The target was a YbaB/EbfC family nucleoid-associated protein from Glycomycetaceae, with the sequence: MSSEMDFKQQFQQQSRQVEEIAKSVEAEVSSDDSAVRVIVGAGGSIKDMELTHRAFQKSGAELGELIVDTLRKAERRVQEEMSSRMSEVFGRTISPDDLGRRPQDD

The starting design was a 67-residue minibinder: SVEAALERALDQLMDYYEEQGLEEAEIEEILAHVVSILATLVGAGVLSIGSARRILRRVRRRLRRRR

Folding the sequences together gives this model.
């Protein structure tokens, strides 16, 4: 009886911690030449993107590829941070695979 | 959203070109440049075709005001 109540309270607390982590985790990444800077949140959402003067000097294809590369770096960093924060909540190792989207889905 | 973030980034690009002084020939080159950026992002799966069309319409409208 009291252990069932303890389970529900603990589950609710962990659920709130997971939601807070998912809302708060983001990564800010700049390209090596600082032409592109992005901020990416959990689930790969792009929260911000800034281009500098160096970006304006590139061809359209070069800039497009640099944006893609920078976004992929930021997405990877978000997944790593999510895994780290979730491991702290659950007291065990959580990998990006445990967080659960297949990255190759077209 | 990806579309909103790209619109803001492309506004910075447009501000840069407007400061340089635009000629009609430069407007066509700028549009080709933007199309190349958007096509690369669509091809990589970062941006949908629908979003790319809306962004391009917005950029084209902005550049026409500067003729």
């Amino acid at each position: 009886m009291s252990s069932e109540m303890d389970f529900k309270q603990q589950f609710q607390q962990q659920s709130r911690q997971v939601e807070e982590i998912a809302k708060s985790v983001e990564a800010e990444v700049s390209s090596d030449d600082s032409a592109v800077r992005v901020i990416v949140g959990a689930g790969g959402s792009i929260k911000d993107m800034e281009l500098t003067h160096r970006a304006f000097q590139k061809s359209g294809a070069e800039l497009g590829e640099l944006i893609v590369d920078t976004l992929r770096k930021a997405e990877r960093r978000v997944q790593e941070e999510m895994s780290s924060r979730m491991s702290e909540v659950f007291g065990r190792t959580i990998s990006p695979d445990d967080l659960g989207r297949r990255p190759q889905d077209d | 959203s990806v579309e909103a973030a790209l619109e803001r980034a492309l506004d910075q690009l447009m501000d840069y070109y407007e400061e340089q002084g635009l000629e009609e020939a430069e407007i066509e080159e700028i549009l080709a440049h933007v199309v190349s950026i958007l096509a690369t992002l669509v091809g990589a799966g970062v941006l949908s075709i629908g979003s790319a069309r809306r962004i391009l319409r917005r950029v084209r409208r902005r550049l026409r005001r500067r003729r």

The site on the target combined a strand, running from Ile46 to Leu51, with a helical region from His53 to Arg72. The binder's first helix lay along the strand and reached the target's His53 and Phe56. Its second helix crossed the target's Gly60 and Gly64 and led into a loop near Val68. All structures and outcomes here were computed, and none came from a binding experiment.

## Variant 1: position 21

The first swap was glycine 21 to glutamate, in a binder loop that made no steady contact with the target. The variant scored far below the starting design, and no reliable bound arrangement emerged. Interface contacts did not explain this. Glycine can adopt backbone angles that other residues resist, so the turn between the helices may have depended on it.

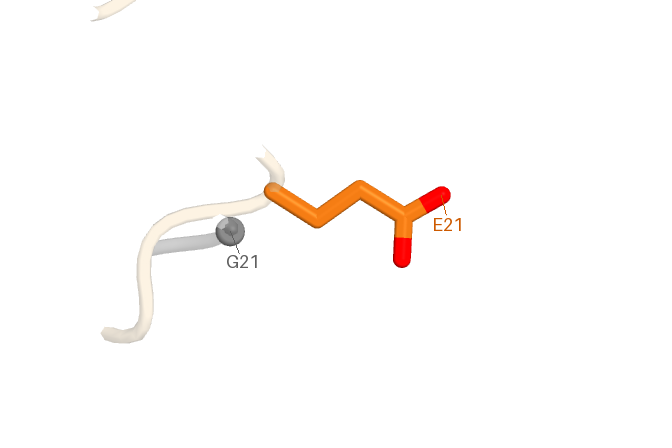
Glycine 21 to glutamate, with the old residue in gray and the new in orange; target residues, blue in the close-ups, are too distant to appear here. Only one of the repeated predictions is pictured each time, with dashes for its possible hydrogen bonds; the text goes by what most predictions agree on, which may be fewer bonds.

## Variant 2: positions 9 and 40

Alanine 9 to leucine was paired with threonine 40 to valine. On the first helix, Ala9 had nestled against the target's Met49 and Leu51; on the second, Thr40 had touched the target's Gly64 and Glu65. Together they scored below the starting design. The binder could not be placed with confidence. Leucine may have crowded a space suited to a methyl group, but neither swap was tested alone.

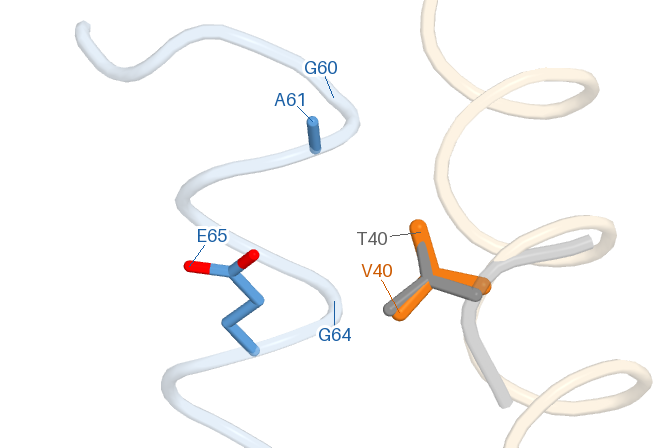
Threonine 40 to valine, near target Gly60, Ala61, Gly64 and Glu65.

## Variant 3: position 33

Histidine 33 to glutamine altered a second-helix residue that had hydrogen-bonded to the backbone of target Lys58 and Gly60 and rested on Ser59 and Gly60. This variant scored above the starting design and became the current lead. Gln33 kept only the bond to Lys58, so added contacts could not account for the gain. A flexible amide may simply have met the exposed backbone more comfortably than a rigid ring.

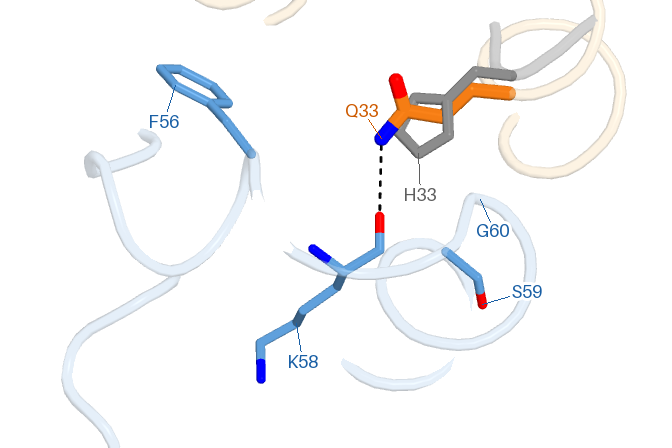
Histidine 33 to glutamine, beside target Phe56, Lys58, Ser59 and Gly60.

## Variant 4: position 46

In the current lead, the binder's loop residue Val46 leaned on the target's Leu71. Changing valine 46 to glutamine gave a score far below the lead's. The model no longer settled on a convincing complex, plausibly because a polar amide was a poor partner for this hydrophobic patch.

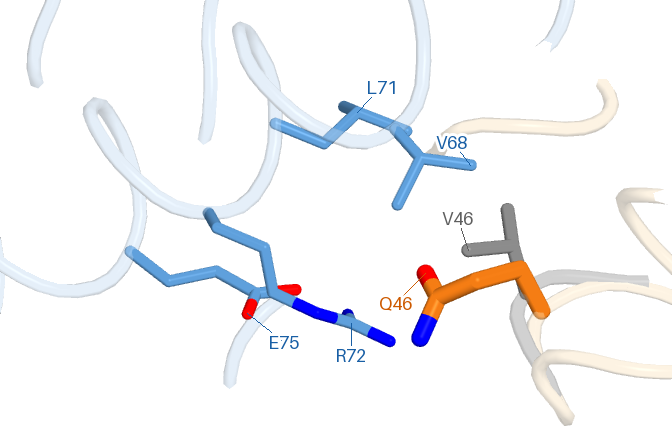
Valine 46 to glutamine, laid onto the earlier pose, with target Val68, Leu71, Arg72 and Glu75.

## Variant 5: positions 5 and 46

This variant combined alanine 5 to methionine with valine 46 to phenylalanine. Ala5, on the first helix, had only grazed the target's Ile46 and Met49, while the binder's Val46 had contacted target Leu71. The pair scored far below the current lead and yielded no dependable pose. Both swaps added hydrophobic bulk, and either could have overfilled this end of the interface.

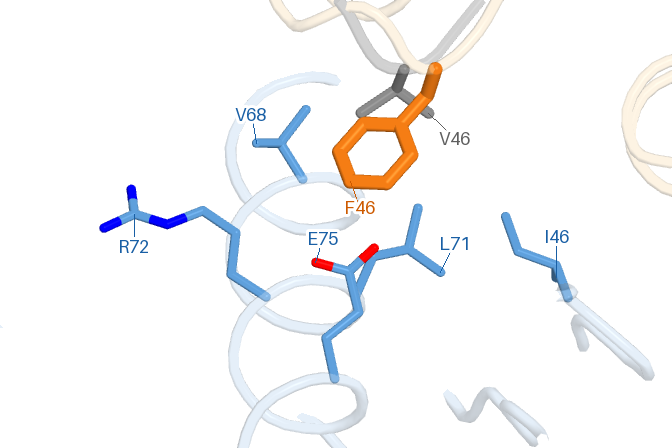
Valine 46 to phenylalanine, among target Ile46, Val68, Leu71, Arg72 and Glu75.

## Variant 6: positions 16 and 44

Tyrosine 16 to phenylalanine came with alanine 44 to lysine. Tyr16 had lain against the target's His53 and Phe56. Ala44, late in the second helix, had touched the target's Val68 and hydrogen-bonded through its backbone to Arg72. The resulting score was below the current lead's. Phe16 retained only His53, and Lys44 only Val68. Removing the hydroxyl may have repositioned the ring, or lysine's positive charge may have displaced the target's Arg72.

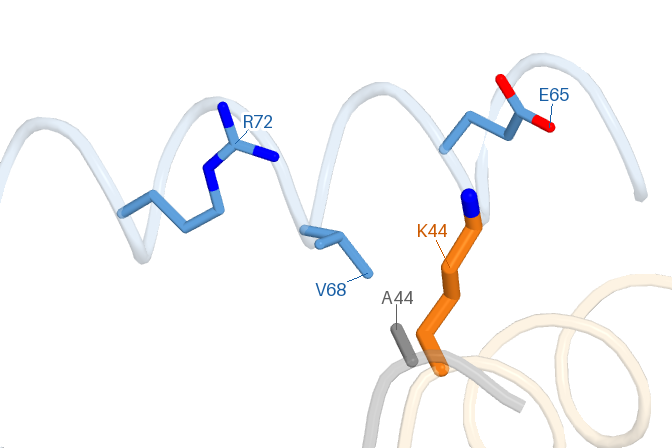
Alanine 44 to lysine, near target Glu65, Val68 and Arg72.

## Variant 7: position 44

Alanine 44 to valine was a single swap at that same contact with target Val68 and Arg72. It scored far below the current lead. The predicted placement became uncertain. Size alone was an unlikely cause, since the variant carrying the larger lysine had suffered less. Valine branches right next to the backbone, which may have strained both the helix and its close approach to the target.

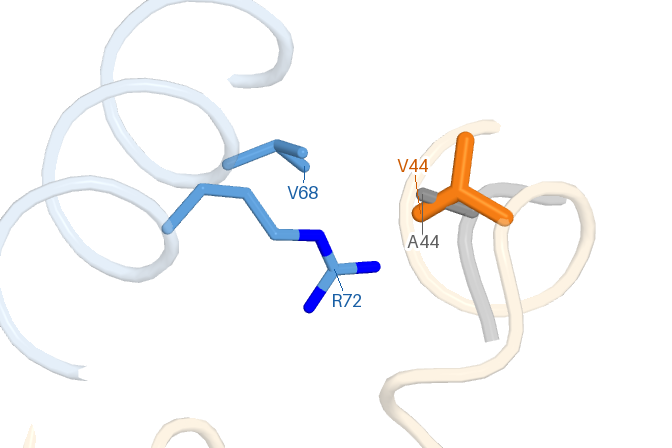
Alanine 44 to valine, laid onto the earlier pose, with target Val68 and Arg72.

## Variant 8: position 46

Valine 46 to isoleucine lengthened the binder side chain facing target Leu71 by one carbon. The score was about level with that of the current lead, which was retained. The new isoleucine reached the target's Val68 as well as Leu71. Elsewhere, binder Ala5 met target Asp48 and binder Arg8 bonded to the backbone of target Lys47, but Ala44 lost its bond to target Arg72. These changes may have offset one another, and the position appeared to tolerate a compact, branched hydrophobe.

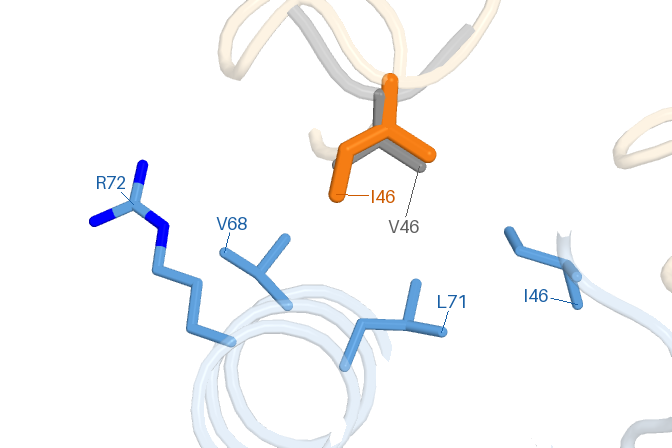
Valine 46 to isoleucine, with target Ile46, Val68, Leu71 and Arg72.

## Variant 9: position 41

Leu41, on the binder's second helix, had sat against the target's Gly64 and Ile67. With leucine 41 to phenylalanine, the variant scored far below the current lead. The binder shifted, and Phe41 lay on the target's Val68 and Arg72 instead. Binder Leu13 gained target Leu51 and Leu63. Gln33 traded its bond to target Lys58 for contact with Gly60, which binder Ser36 and Ile37 both left. The ring was probably too large for the space that leucine had filled.

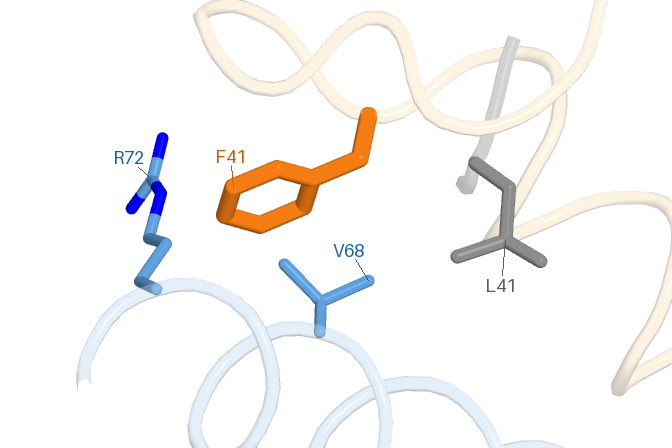
Leucine 41 to phenylalanine, with the old binder laid onto the new pose, near target Val68 and Arg72.

## Variant 10: positions 8 and 13

Two first-helix swaps came together, arginine 8 to serine and leucine 13 to tryptophan. Arg8 had formed a salt bridge with the target's Asp48, and Leu13 had touched its Phe56. The combination scored far below the current lead. Trp13 still met Phe56, whereas Ser8 had no lasting partner. Losing the charge pair was a plausible cost, though tryptophan's bulk could also have contributed.

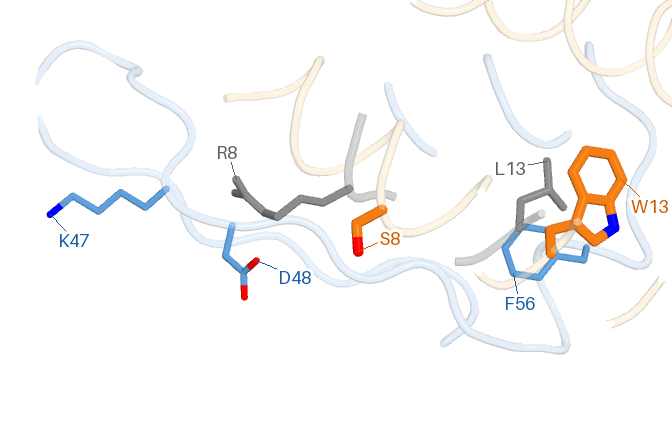
Leucine 13 to tryptophan and arginine 8 to serine, with target Lys47, Asp48 and Phe56.

## Variant 11: positions 2 and 8

Valine 2 to leucine accompanied arginine 8 to lysine. Near the start of the first helix, Val2 had touched the target's Ile46, while Arg8 had paired with its Asp48. Scoring above the current lead, this variant took its place with both swaps.

Leu2 stayed on target Ile46, and Lys8 bridged to both Asp48 and Glu50. Binder Ser1 gained a backbone-to-backbone hydrogen bond with target Ile46, and binder Ser36 bonded to the backbone of target Ala61, although the binder's Val46 lost target Leu71. Better charge pairing and a snugger helix end were both possible reasons, and they could not be separated.

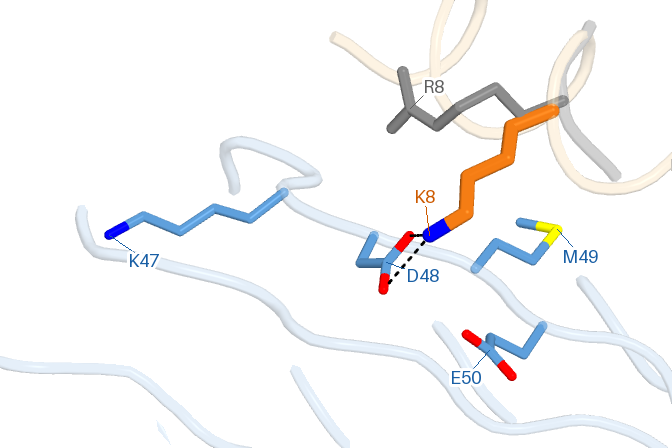
Arginine 8 to lysine, beside target Lys47, Asp48, Met49 and Glu50.

## Variant 12: positions 36 and 37

Serine 36 to phenylalanine and isoleucine 37 to leucine changed neighbors on the second helix. Both had touched the target's Gly60, with Ser36 also bonding to the Ala61 backbone and Ile37 reaching Leu63. This pair scored far below the current lead.

The nonpolar contacts survived, but Phe36 could not make the hydrogen bond. On the first helix, Leu2 gained target Met49 while Ala9 lost it, Lys8 lost target Glu50, and Gln12 lost its bond to the target's Leu51 backbone. Reshaping one helix's surface may have unsettled the other's fit along the strand.

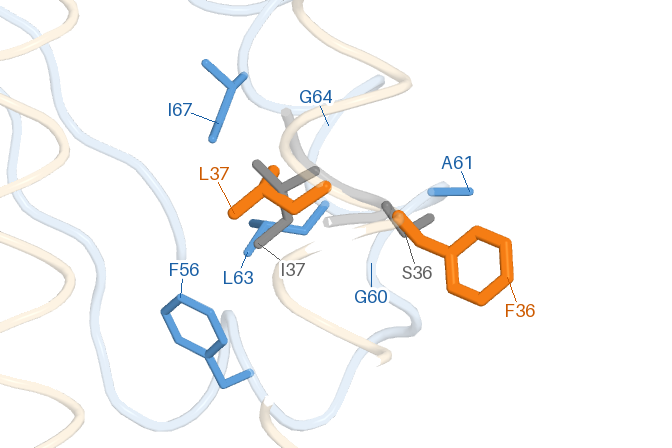
Isoleucine 37 to leucine and serine 36 to phenylalanine, with target Phe56, Gly60, Ala61, Leu63, Gly64 and Ile67.

## Variant 13: positions 2 and 40

Leucine 2 to methionine was combined with threonine 40 to valine. Leu2 had contacted the target's Ile46, and Thr40 its Gly64 and Glu65. The variant scored above the current lead, and both swaps were carried forward.

Met2 stretched across the target's Ile46, Met49 and Leu71. Val40 added target Ala61 to the threonine's contacts, while binder Ser36 gave up its bond to that residue. Wider nonpolar coverage probably helped, though neither swap could take sole credit. Valine's acceptance here also pointed toward Leu9 as the problem in variant 2, albeit in a different background.

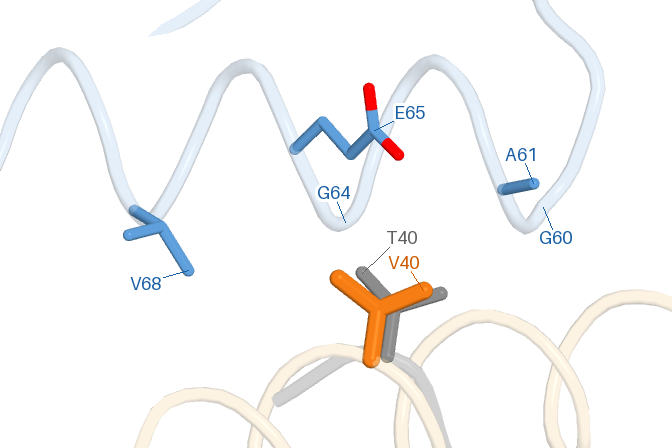
Threonine 40 to valine, over target Gly60, Ala61, Gly64, Glu65 and Val68.

## Variant 14: positions 37 and 41

Isoleucine 37 to glutamine was tried with leucine 41 to phenylalanine. Ile37 had covered the target's Gly60 and Leu63, and Leu41 its Gly64 and Ile67. The score fell far below the current lead's.

The binder moved, carrying Gln37 to target Gly64 and Phe41 to target Val68. Met2 lost target Met49 and Leu71, Gln33 switched its backbone bond from target Lys58 to Gly60, and Leu13 gained target Leu51 and Leu63. The resemblance to variant 9 suggested that Phe41 was sufficient to cause the shift, leaving glutamine's share unclear.

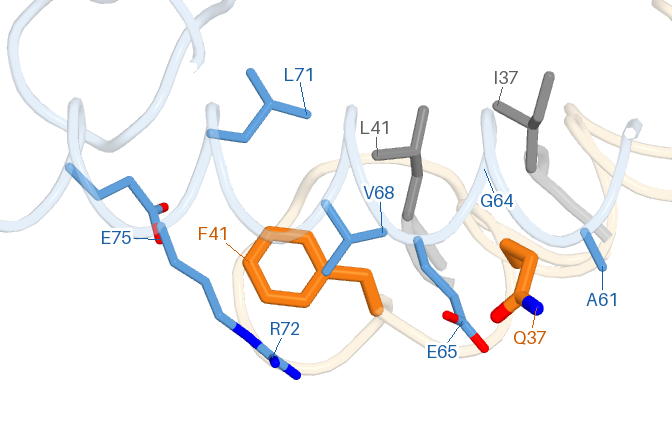
Isoleucine 37 to glutamine and leucine 41 to phenylalanine, with the old binder laid onto the new pose, near target Ala61, Gly64, Val68, Leu71 and Arg72.

## Variant 15: positions 8 and 17

Lysine 8 to arginine was joined by tyrosine 17 to phenylalanine, both on the first helix. Lys8 had bridged the target's Asp48 and Glu50, and Tyr17 had just brushed its Phe56. The variant scored far below the current lead, with no trustworthy placement on the target. Earlier leads had accommodated Arg8, so the missing tyrosine hydroxyl may have mattered, perhaps within the binder itself. The contacts did not settle this.

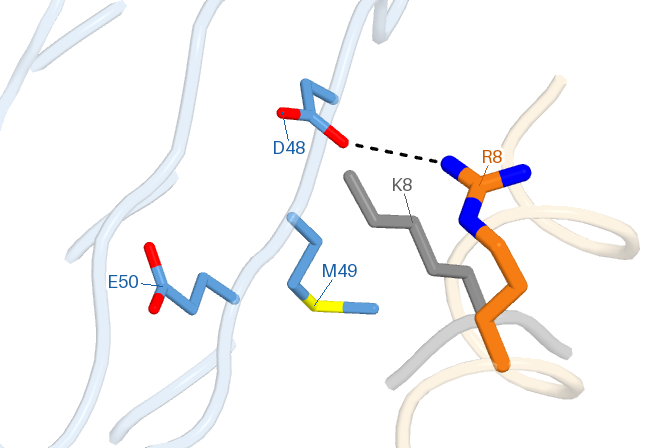
Lysine 8 to arginine, next to target Asp48, Met49 and Glu50.

## Variant 16: positions 12 and 46

The swaps were glutamine 12 to valine and valine 46 to methionine. On the first helix, Gln12 had touched the target's Glu50 and Phe56 and hydrogen-bonded to the Leu51 backbone. The binder's Val46 was again resting on target Leu71. A score far below the current lead's followed, and the modelled complex was unreliable. Valine's side chain could not supply the bond to the strand, and methionine lacked the compact branching tolerated at position 46. Either might have been responsible.

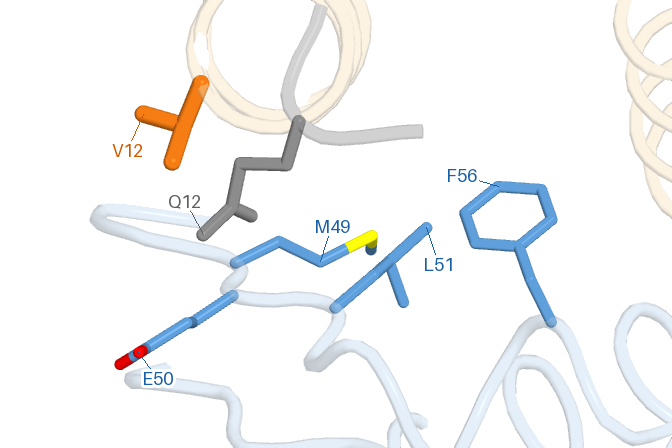
Glutamine 12 to valine, with target Met49, Glu50, Leu51 and Phe56.

## Variant 17: positions 16 and 36

Tyrosine 16 to tryptophan was paired with serine 36 to histidine. Tyr16 had contacted the target's His53 and Phe56, and Ser36 its Gly60. This variant scored roughly even with the current lead, which stayed in place. Trp16 and His36 kept the same partners as the residues they replaced. Both positions seemed to have room for these larger rings, although opposing effects could have cancelled.

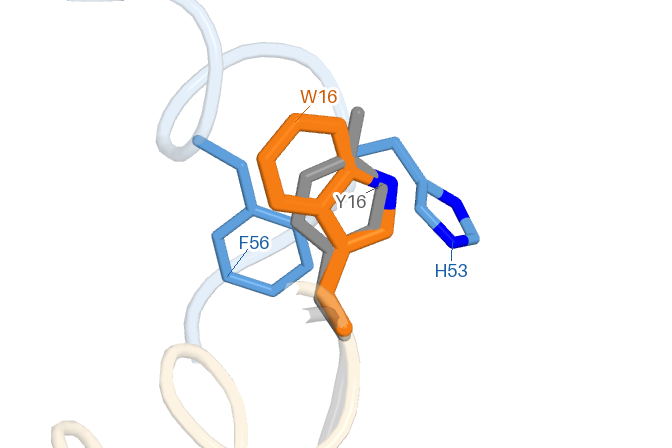
Tyrosine 16 to tryptophan, against target His53 and Phe56.

## The resulting design

The best design overall was variant 13: SMEAALEKALDQLMDYYEEQGLEEAEIEEILAQVVSILAVLVGAGVLSIGSARRILRRVRRRLRRRR

It scored far above the starting design and had a confidently predicted interface. Its net changes were valine 2 to methionine, arginine 8 to lysine, histidine 33 to glutamine and threonine 40 to valine. Only the swap at position 33 had been tested alone.

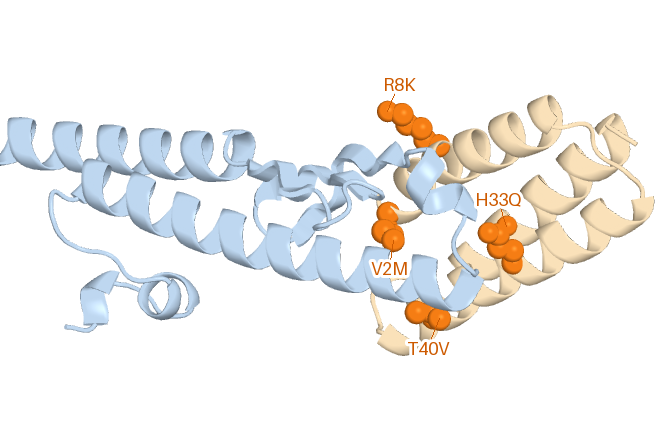
The final complex, with the target in pale blue, the binder in pale orange and side chains that differ from the start as orange spheres.

## What the predictions favored

Along the target's strand, the predictions favored a long, flexible hydrophobe at binder position 2, reaching target Ile46, Met49 and Leu71, and a positive residue at 8, facing Asp48 and Glu50. The best design also kept a small alanine at 9 and a glutamine at 12 that bonded to the target's Leu51 backbone. Leucine at 13 and tyrosine at 16 covered target Phe56, with tryptophan an apparent alternative at 16. The evidence for all these positions came from paired swaps.

Against the target's helical region, the predictions favored glutamine at binder position 33 for the Lys58 backbone, followed by aliphatic residues: isoleucine at 37, valine at 40, leucine at 41 and alanine at 44. These fitted closely over the surface around target Gly60, Gly64 and Val68. Binder position 46 suited valine or isoleucine, next to target Leu71.

The clearest things to avoid, each disfavored as a single swap, were phenylalanine at binder position 41, valine at 44, glutamine at 46 and glutamate in place of the loop's Gly21. Overall, the predictions favored closely fitting nonpolar side chains, flanked by polar groups that met the target's backbone and acidic residues.